Mutations in a minibinder against a flavodoxin family protein

Target, a flavodoxin family protein from Actinomycetes: MDAVIVYESSFGNTATIARAIGDGIARHMPVRVVSVDDPAAVRGQDPDTLVVVGGPTHAFSMSRPQTRDDAEKRGAPHEGTGIREWIGTLPADGGGRYATFDTRINGVRHLPGSAARAAERALRRRGLRTVGSAESFYVADTEGPLLPDEEARARAWGEHLAEAVEEMRGR

Starting binder, 73 residues: MKKKFDKETAKEFVDQIMSGKNTAEYFKKNPDLILAFIEYVLENGKDILKELVPDDEDFLEDLEDFLDDYEEN

In silico complex, binder last:
């Protein structure tokens, strides 16, 4: 059993969370952490793979070309695609067990709107299996920083996901 | 805070969000508009979203998911 984390990041905070999740998973199985723009993010779906997908919340959902363009004007790298487009490339009813995460501004955590939940719904609409629940990690403002303890929480979440899929398979 | 949305105001809200410009700042300055939009859509039925969001299936799905998240919580 192995894992892959596919992430999109505008200002680096989501990448930091992706790597922390990977650290937690690595205690249980081999894991790769790749950007959504990396050709290695394309996969044939192995039914035993844990697939973790994450991105920043833009407005209330996964990024769109318009919101990525706006982030670029604020200093983010140019991004042609995001996790929305990547999910759209996955085979229907493909293998794998999927988990989703996002980064969100803490000041709006009481409102609806989560890229992780949007990604979870998109994966389920494609017939893909999810594990656990969509998880959010919080930043102080649009460009960060991450709130204290979010990296530790991400590591713990990754370990939890790995344990969950091992229990599903090992039993 | 005691916002009353009509169709014109709801369309303006949708257009602002669809533009993708300054969205985080817009929500921070106008936290009550999000809830007012939700209330407007729920009062008029979710089918009104199709009138507000022209030719953007992804954005329409985003709004539908957003409302489902609100109703689940």
């Amino acid at each position: 059993m192995d894992a892959v984390i596919v992430y999109e990041s505008s200002f680096g905070n989501t990448a930091t969370i992706a790597r922390a999740i990977g650290d937690g998973i690595a205690r249980h199985m081999p894991v790769r952490v790749v950007s959504v723009d990396d050709p290695a993010a394309v996969r044939g779906q192995d039914p035993d793979t844990l697939v973790v997908v994450g991105g920043p919340t833009h407005a209330f959902s996964m990024s769109r070309p318009q919101t990525r363009d706006d982030a670029e004007k604020r200093g983010a790298p140019h991004e042609g695609t995001g996790i929305r487009e990547w999910i759209g490339t996955l085979p229907a009813d493909g293998g794998g067990r999927y988990a989703t995460f996002d980064t969100r501004i803490n000041g709006v955590r009481h409102l609806p709107g989560s890229a992780a939940r949007a990604a979870e719904r998109a994966l389920r609409r494609r017939g893909l299996r999810t594990v656990g629940s969509a998880e959010s990690f919080y930043v102080a403002d649009t460009e960060g920083p991450l709130l204290p303890d979010e990296e530790a929480r991400a590591r713990a979440w990754g370990e939890h996901l790995a344990e969950a899929v091992e229990e599903m398979r090992g039993r | 805070m005691k916002k009353k949305f009509d169709k014109e105001t709801a369309k303006e809200f949708v257009d602002q969000i669809m533009s993708g410009k300054n969205t985080a700042e817009y929500f921070k300055k106008n936290p009550d508009l999000i809830l007012a939009f939700i209330e407007y859509v729920l009062e008029n039925g979710k089918d009104i979203l199709k009138e507000l969001v022209p030719d953007d299936e992804d954005f329409l799905e985003d709004l539908e998911d957003f409302l489902d998240d609100y109703e689940e919580n």

The site centres on nonpolar target loop residues A59, F60, L111 and P112, bordered by arginines 64, 74, 84, 117, 121 and 125. Binder helix 5 supplies much of the starting interface, joined by helices 1, 2 and 3. All structures and mutation effects here are computed predictions, not measurements.

Mutant 1. N to Q at position 73, the binder's C terminus, gives a variant predicted to engage the target more strongly than the starting design does. N73 has no steady target contact, while the longer Q73 just grazes target P112, which hardly explains the gain. This mutant becomes the current lead.

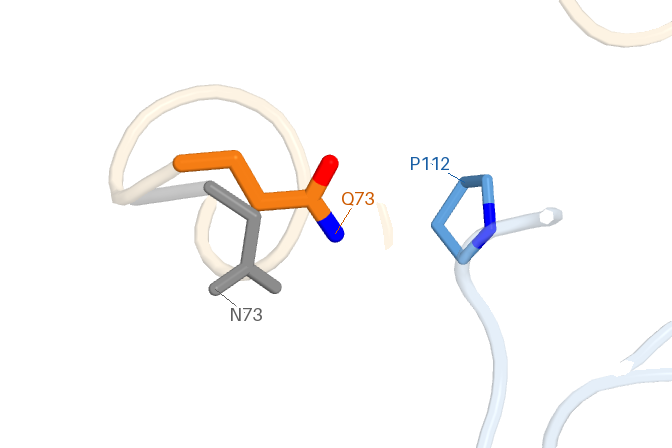
N to Q at position 73 near target P112, with the old side chain gray, the new one orange and the target blue. The close-ups each come from a single predicted structure, whose polar contacts are dashed; the text follows the consensus of the predictions, so the two can differ.

Mutant 2. With D to T at position 65, in helix 5, predicted binding worsens. Both side chains rest against target R121, but neutral threonine loses the salt bridge to target R125, the likely cost. D65 stays.

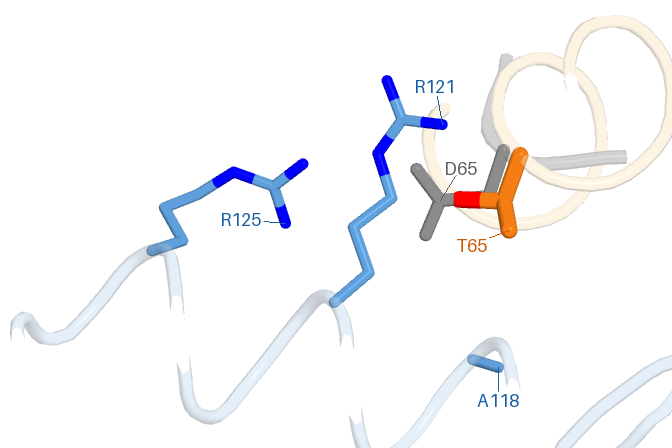
D to T at position 65, with target A118, R121 and R125.

Mutant 3. Upon K to G at position 21 and D to F at position 69, the complex is predicted to form far less readily. Loop residue 21 sheds a positive charge near target K73. In helix 5, F69 lies against target P112 and R117 but gives up aspartate's salt bridges to R117 and R121. Binder M18 also loses its backbone hydrogen bond to target R64. Lost charge pairing or a looser loop could be responsible, and neither mutation is kept.

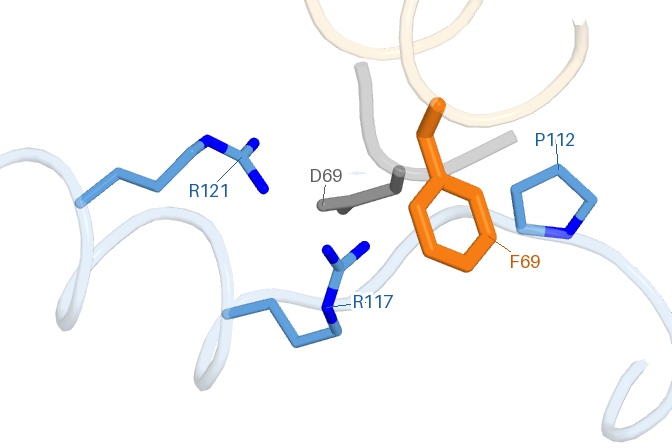
D to F at position 69, with target P112, R117 and R121.

Mutant 4. Owing to P to Q at position 31, in helix 3, the modelled complex strengthens greatly. Proline makes no lasting target contact. Glutamine hydrogen bonds to target H110 and the G107 backbone and lies against L111, while binder K28 gains contact with target I105. A long side chain whose amide can both donate and accept hydrogen bonds appears well suited to this target loop. Q31 joins the current lead.

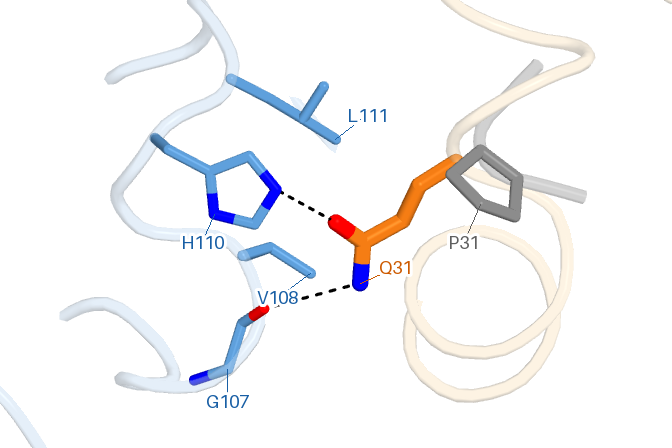
P to Q at position 31, with target G107, H110 and L111.

Mutant 5. After E to A at position 61 and E to V at position 72, both in helix 5, predicted affinity is lower. A61 loses the salt bridge to target R125, and V72 loses those to target R117 and R121. A new bridge from binder D65 to target R121 apparently cannot compensate. Both mutations are dropped.

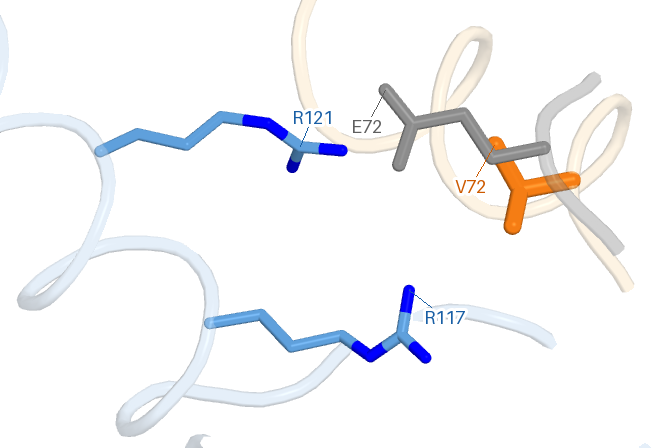
E to V at position 72, with target R117 and R121.

Mutant 6. E to Q at position 61 and F to L at position 66 together strengthen predicted binding. Q61 still leans on target R125, without the salt bridge. The smaller L66, also in helix 5, keeps target F60 and P112 but lets go of G113. Lost contacts do not explain a gain, though they suggest that position 61 can do without its charge. Both mutations carry forward.

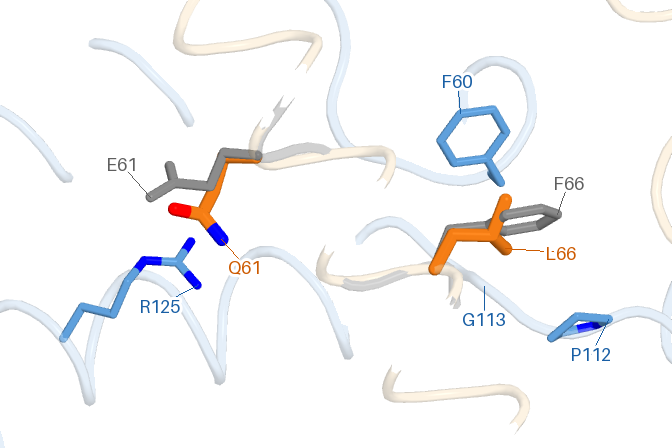
F to L at position 66 and E to Q at position 61, with target F60, P112, G113 and R125.

Mutant 7. The variant with M to G at position 18 and A to S at position 36 is predicted to engage the target about as strongly as the current lead. In helix 1, residue 18 bonds to target R64 through the backbone, which glycine preserves, although neighbouring I17 loses its hold on target F60 and R64. Residue 36, in helix 3, stays off the interface. Neither mutation is kept.

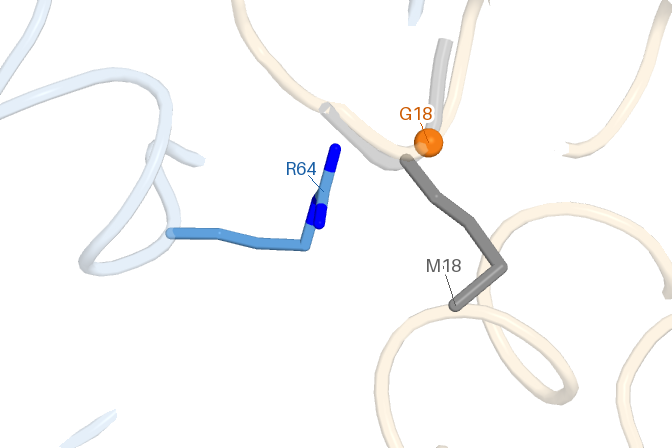
M to G at position 18, with target R64.

Mutant 8. With E to I at position 25, F to Y at 27, F to W at 59 and Y to F at 70, predicted binding worsens. In helix 2, I25 forfeits a salt bridge to target R74. The aromatic replacements keep their partners, and Y27 adds target L111, but binder I17 and M18 lose their backbone bonds to target R64. The missing charge or crowding by larger rings may be the cause. The current lead stands.

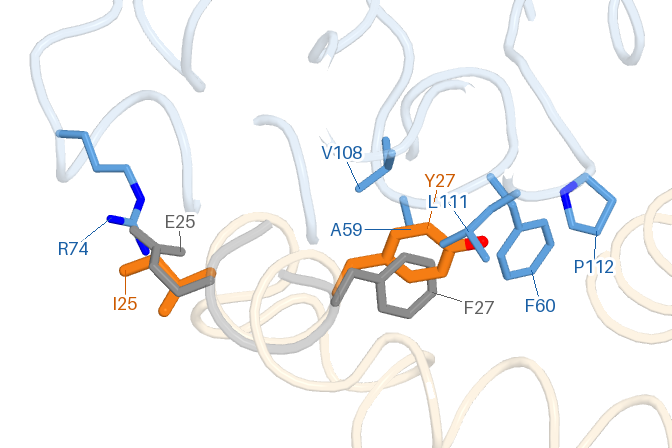
F to Y at position 27 and E to I at position 25, with target A59, F60, R74 and L111.

Mutant 9. Upon F to W at position 27, F to E at 59, D to W at 69 and E to W at 72, the complex is expected to form far less readily. W27 keeps target F60 but loses A59, and E59 abandons the ring's contacts with target F60 and R64. W69 settles on target L111 and P112, but positions 69 and 72 no longer bridge to target R117 and R121. Losing nonpolar contact and charge pairing together probably explains the large drop. All four are discarded.

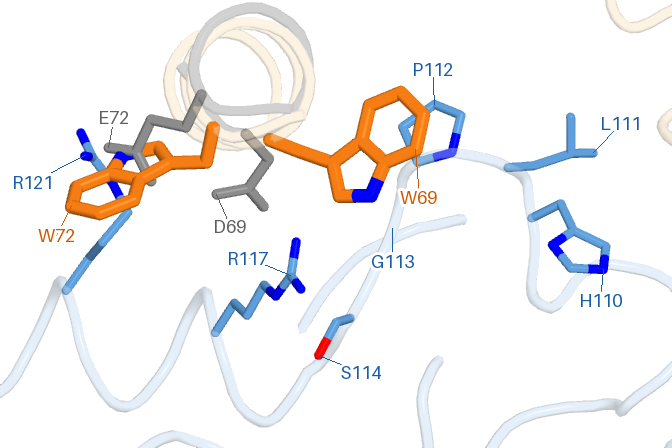
D to W at position 69 and E to W at position 72, with target L111, P112, R117 and R121.

Mutant 10. Owing to K to Q at position 11, T to S at 23, A to T at 24 and F to V at 27, the modelled complex strengthens. In helix 2, T24 hydrogen bonds to the backbone of target A59 and sits against I105, which alanine only brushes. S23 loosens its contact with target A59, and V27 keeps that residue but leaves target F60. Position 11 remains off the interface. Threonine's hydroxyl and methyl groups offer a plausible reason, but no mutation is isolated. All four enter the current lead.

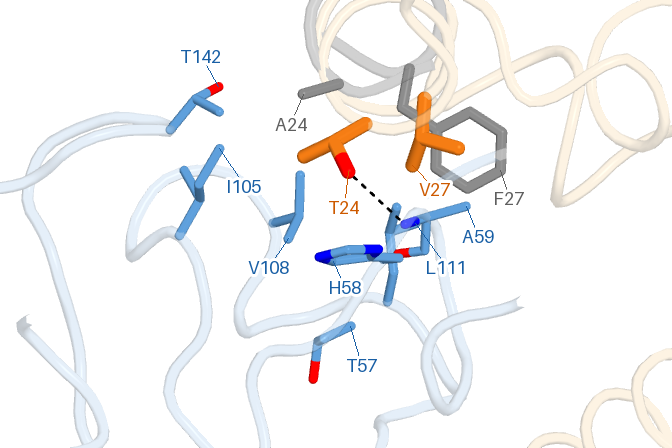
F to V at position 27 and A to T at position 24, with target A59, I105 and T142.

Mutant 11. After K to A at position 28 and L to Y at position 35, predicted affinity is about the same. A28, in helix 2, loses the salt bridge to target D141. Y35, in helix 3, retains target L111 and adds P112 and a hydrogen bond to the H110 backbone. The exchange brings no net benefit and is not kept.

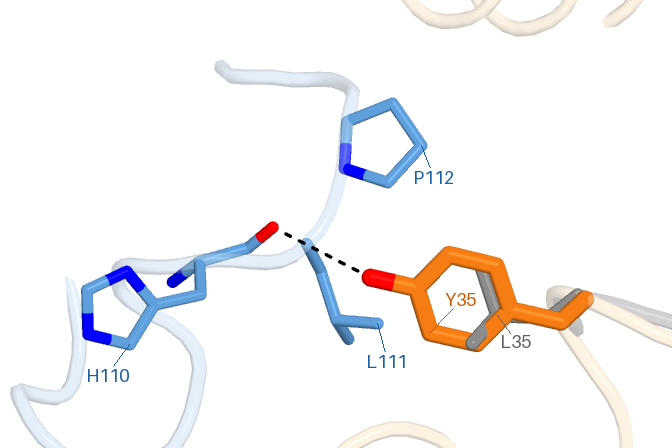
L to Y at position 35, with target H110, L111 and P112.

Mutant 12. F to L at position 59 and L to F at position 63 leave predicted binding essentially unchanged. These helix 5 residues still meet target R64 and F60, respectively, so either nonpolar arrangement seems to fit. The current lead retains F59 and L63.

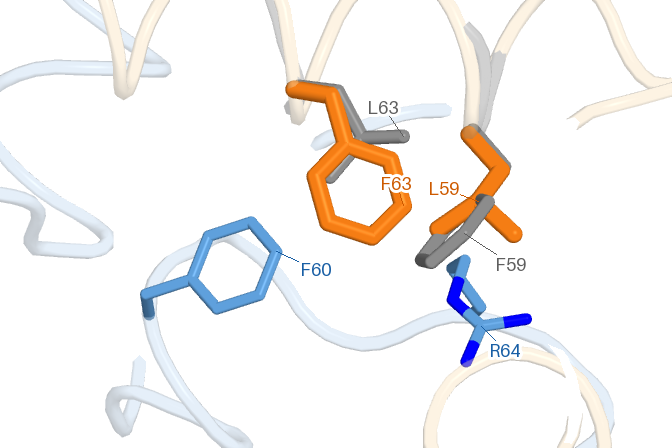
F to L at position 59 and L to F at position 63, with target F60 and R64.

Mutant 13. The variant with K to Y at position 2 is predicted to engage the target about as strongly as the current lead. Neither side chain in this N-terminal loop holds a target contact, and a new contact between binder F59 and target F60 makes no evident difference. K2 stays.

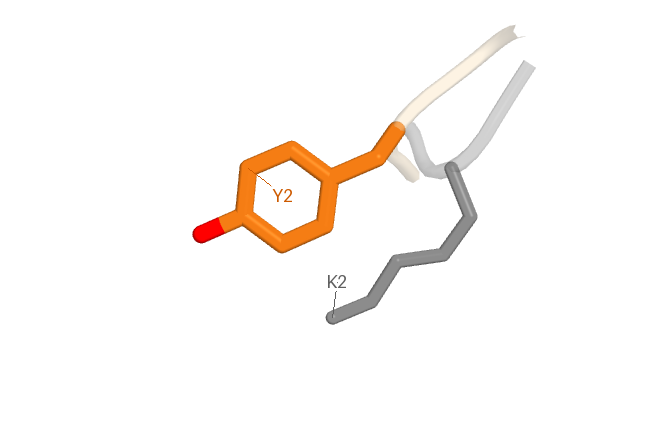
K to Y at position 2, with no target residue near enough to draw.

Mutant 14. With M to G at position 18 and D to E at position 68, predicted binding holds. G18 again preserves the backbone bond to target R64. In helix 5, the longer E68 keeps the salt bridge to target R121 and also lies along it, suggesting that either acid serves. Neither mutation carries forward.

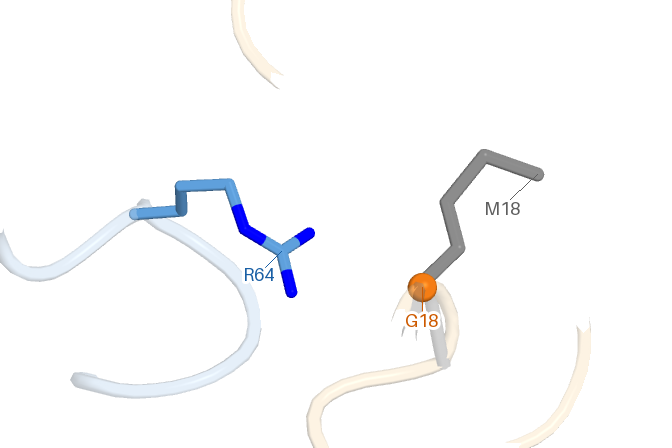
M to G at position 18, beside target R64.

Mutant 15. Upon L to Y at position 35 and D to E at position 68, the complex is predicted to form about as readily. Y35 again adds target P112 and the H110 backbone, and E68 stays paired with target R121. Binder K28 is present this time, so its loss is unlikely to be masking a tyrosine benefit in mutant 11. The current lead is unchanged.

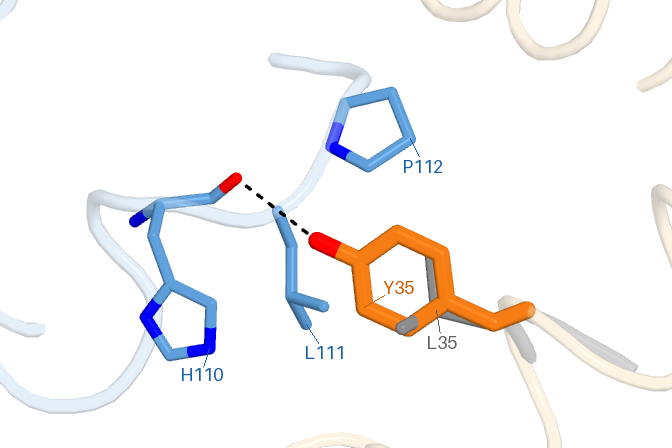
L to Y at position 35, beside target H110, L111 and P112.

Mutant 16. Owing to S to F at position 19, K to N at 21, D to F at 65 and D to Y at 68, the modelled complex weakens. Residues 19 and 21 only skim the target before and after. F65 meets target G113, R117 and A118, and Y68 rests on target R121, but the aspartates' salt bridges to R125 and R121 are gone. Rings seem a poor substitute for charge here, and the set is dropped.

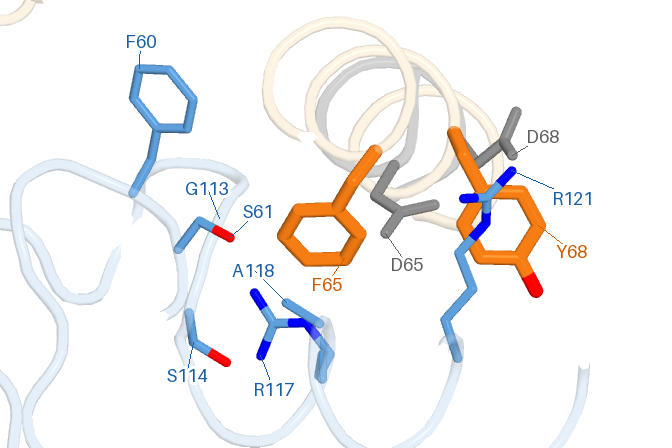
D to F at position 65 and D to Y at position 68, with target G113, R117, A118 and R121.

Mutant 17. After L to T at position 35, D to Q at 65, D to A at 68 and D to N at 69, predicted affinity is lower. The shorter T35 loses target L111. Q65 contacts target A118 and R121, and N69 hydrogen bonds to target R117, but the salt bridges of all three aspartates disappear, as does that from binder E72 to target R121. Neutral groups probably cannot replace these acids, though T35 may share the cost. None is kept.

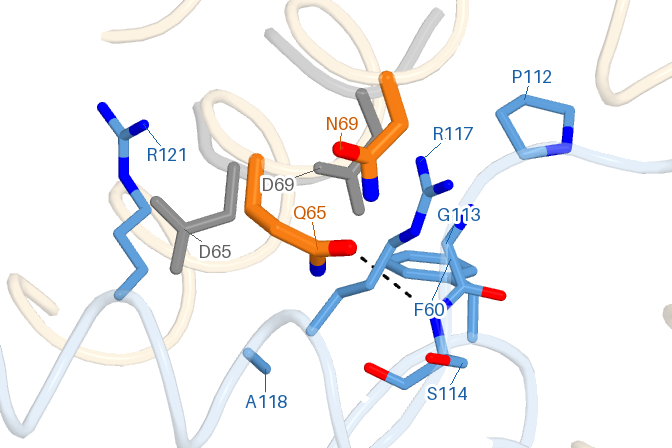
D to Q at position 65 and D to N at position 69, with target P112, R117, A118 and R121.

The best design overall is mutant 10, predicted to bind far better than the start and modelled with a confident interface. It carries Q11, S23, T24, V27, Q31, Q61, L66 and Q73.

Final binder: MKKKFDKETAQEFVDQIMSGKNSTEYVKKNQDLILAFIEYVLENGKDILKELVPDDEDFLQDLEDLLDDYEEQ

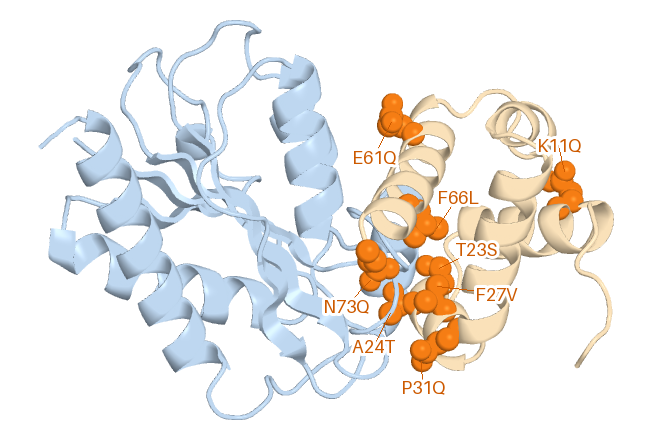
The final complex, with the target pale blue, the binder pale orange and side chains that differ from the start as orange spheres.

The predictions favor a binder that covers the target's nonpolar loops and meets the surrounding arginines with acids. Binder I17, V27, L35, L63, L66 and Y70 supply the nonpolar cover for target A59, F60, L111 and P112. Beside them, neutral polar side chains bond to the target backbone: glutamine at 31 gives the clearest single gain, and threonine at 24 belongs to a favorable combination. Along helix 5, acids at 62, 65, 68, 69 and 72 pair with target R84, R117, R121 and R125, although only binder D65 is tested alone. In the combinations tried, position 68 accepts either acid and 61 accepts glutamine.

The predictions disfavor neutralizing binder position 65, and likewise every combination that removes the charge at 68, 69 or 72, even when new contacts appear. Larger rings at 27, and tryptophan or glutamate at 59, also look best avoided, though they occur only alongside other mutations.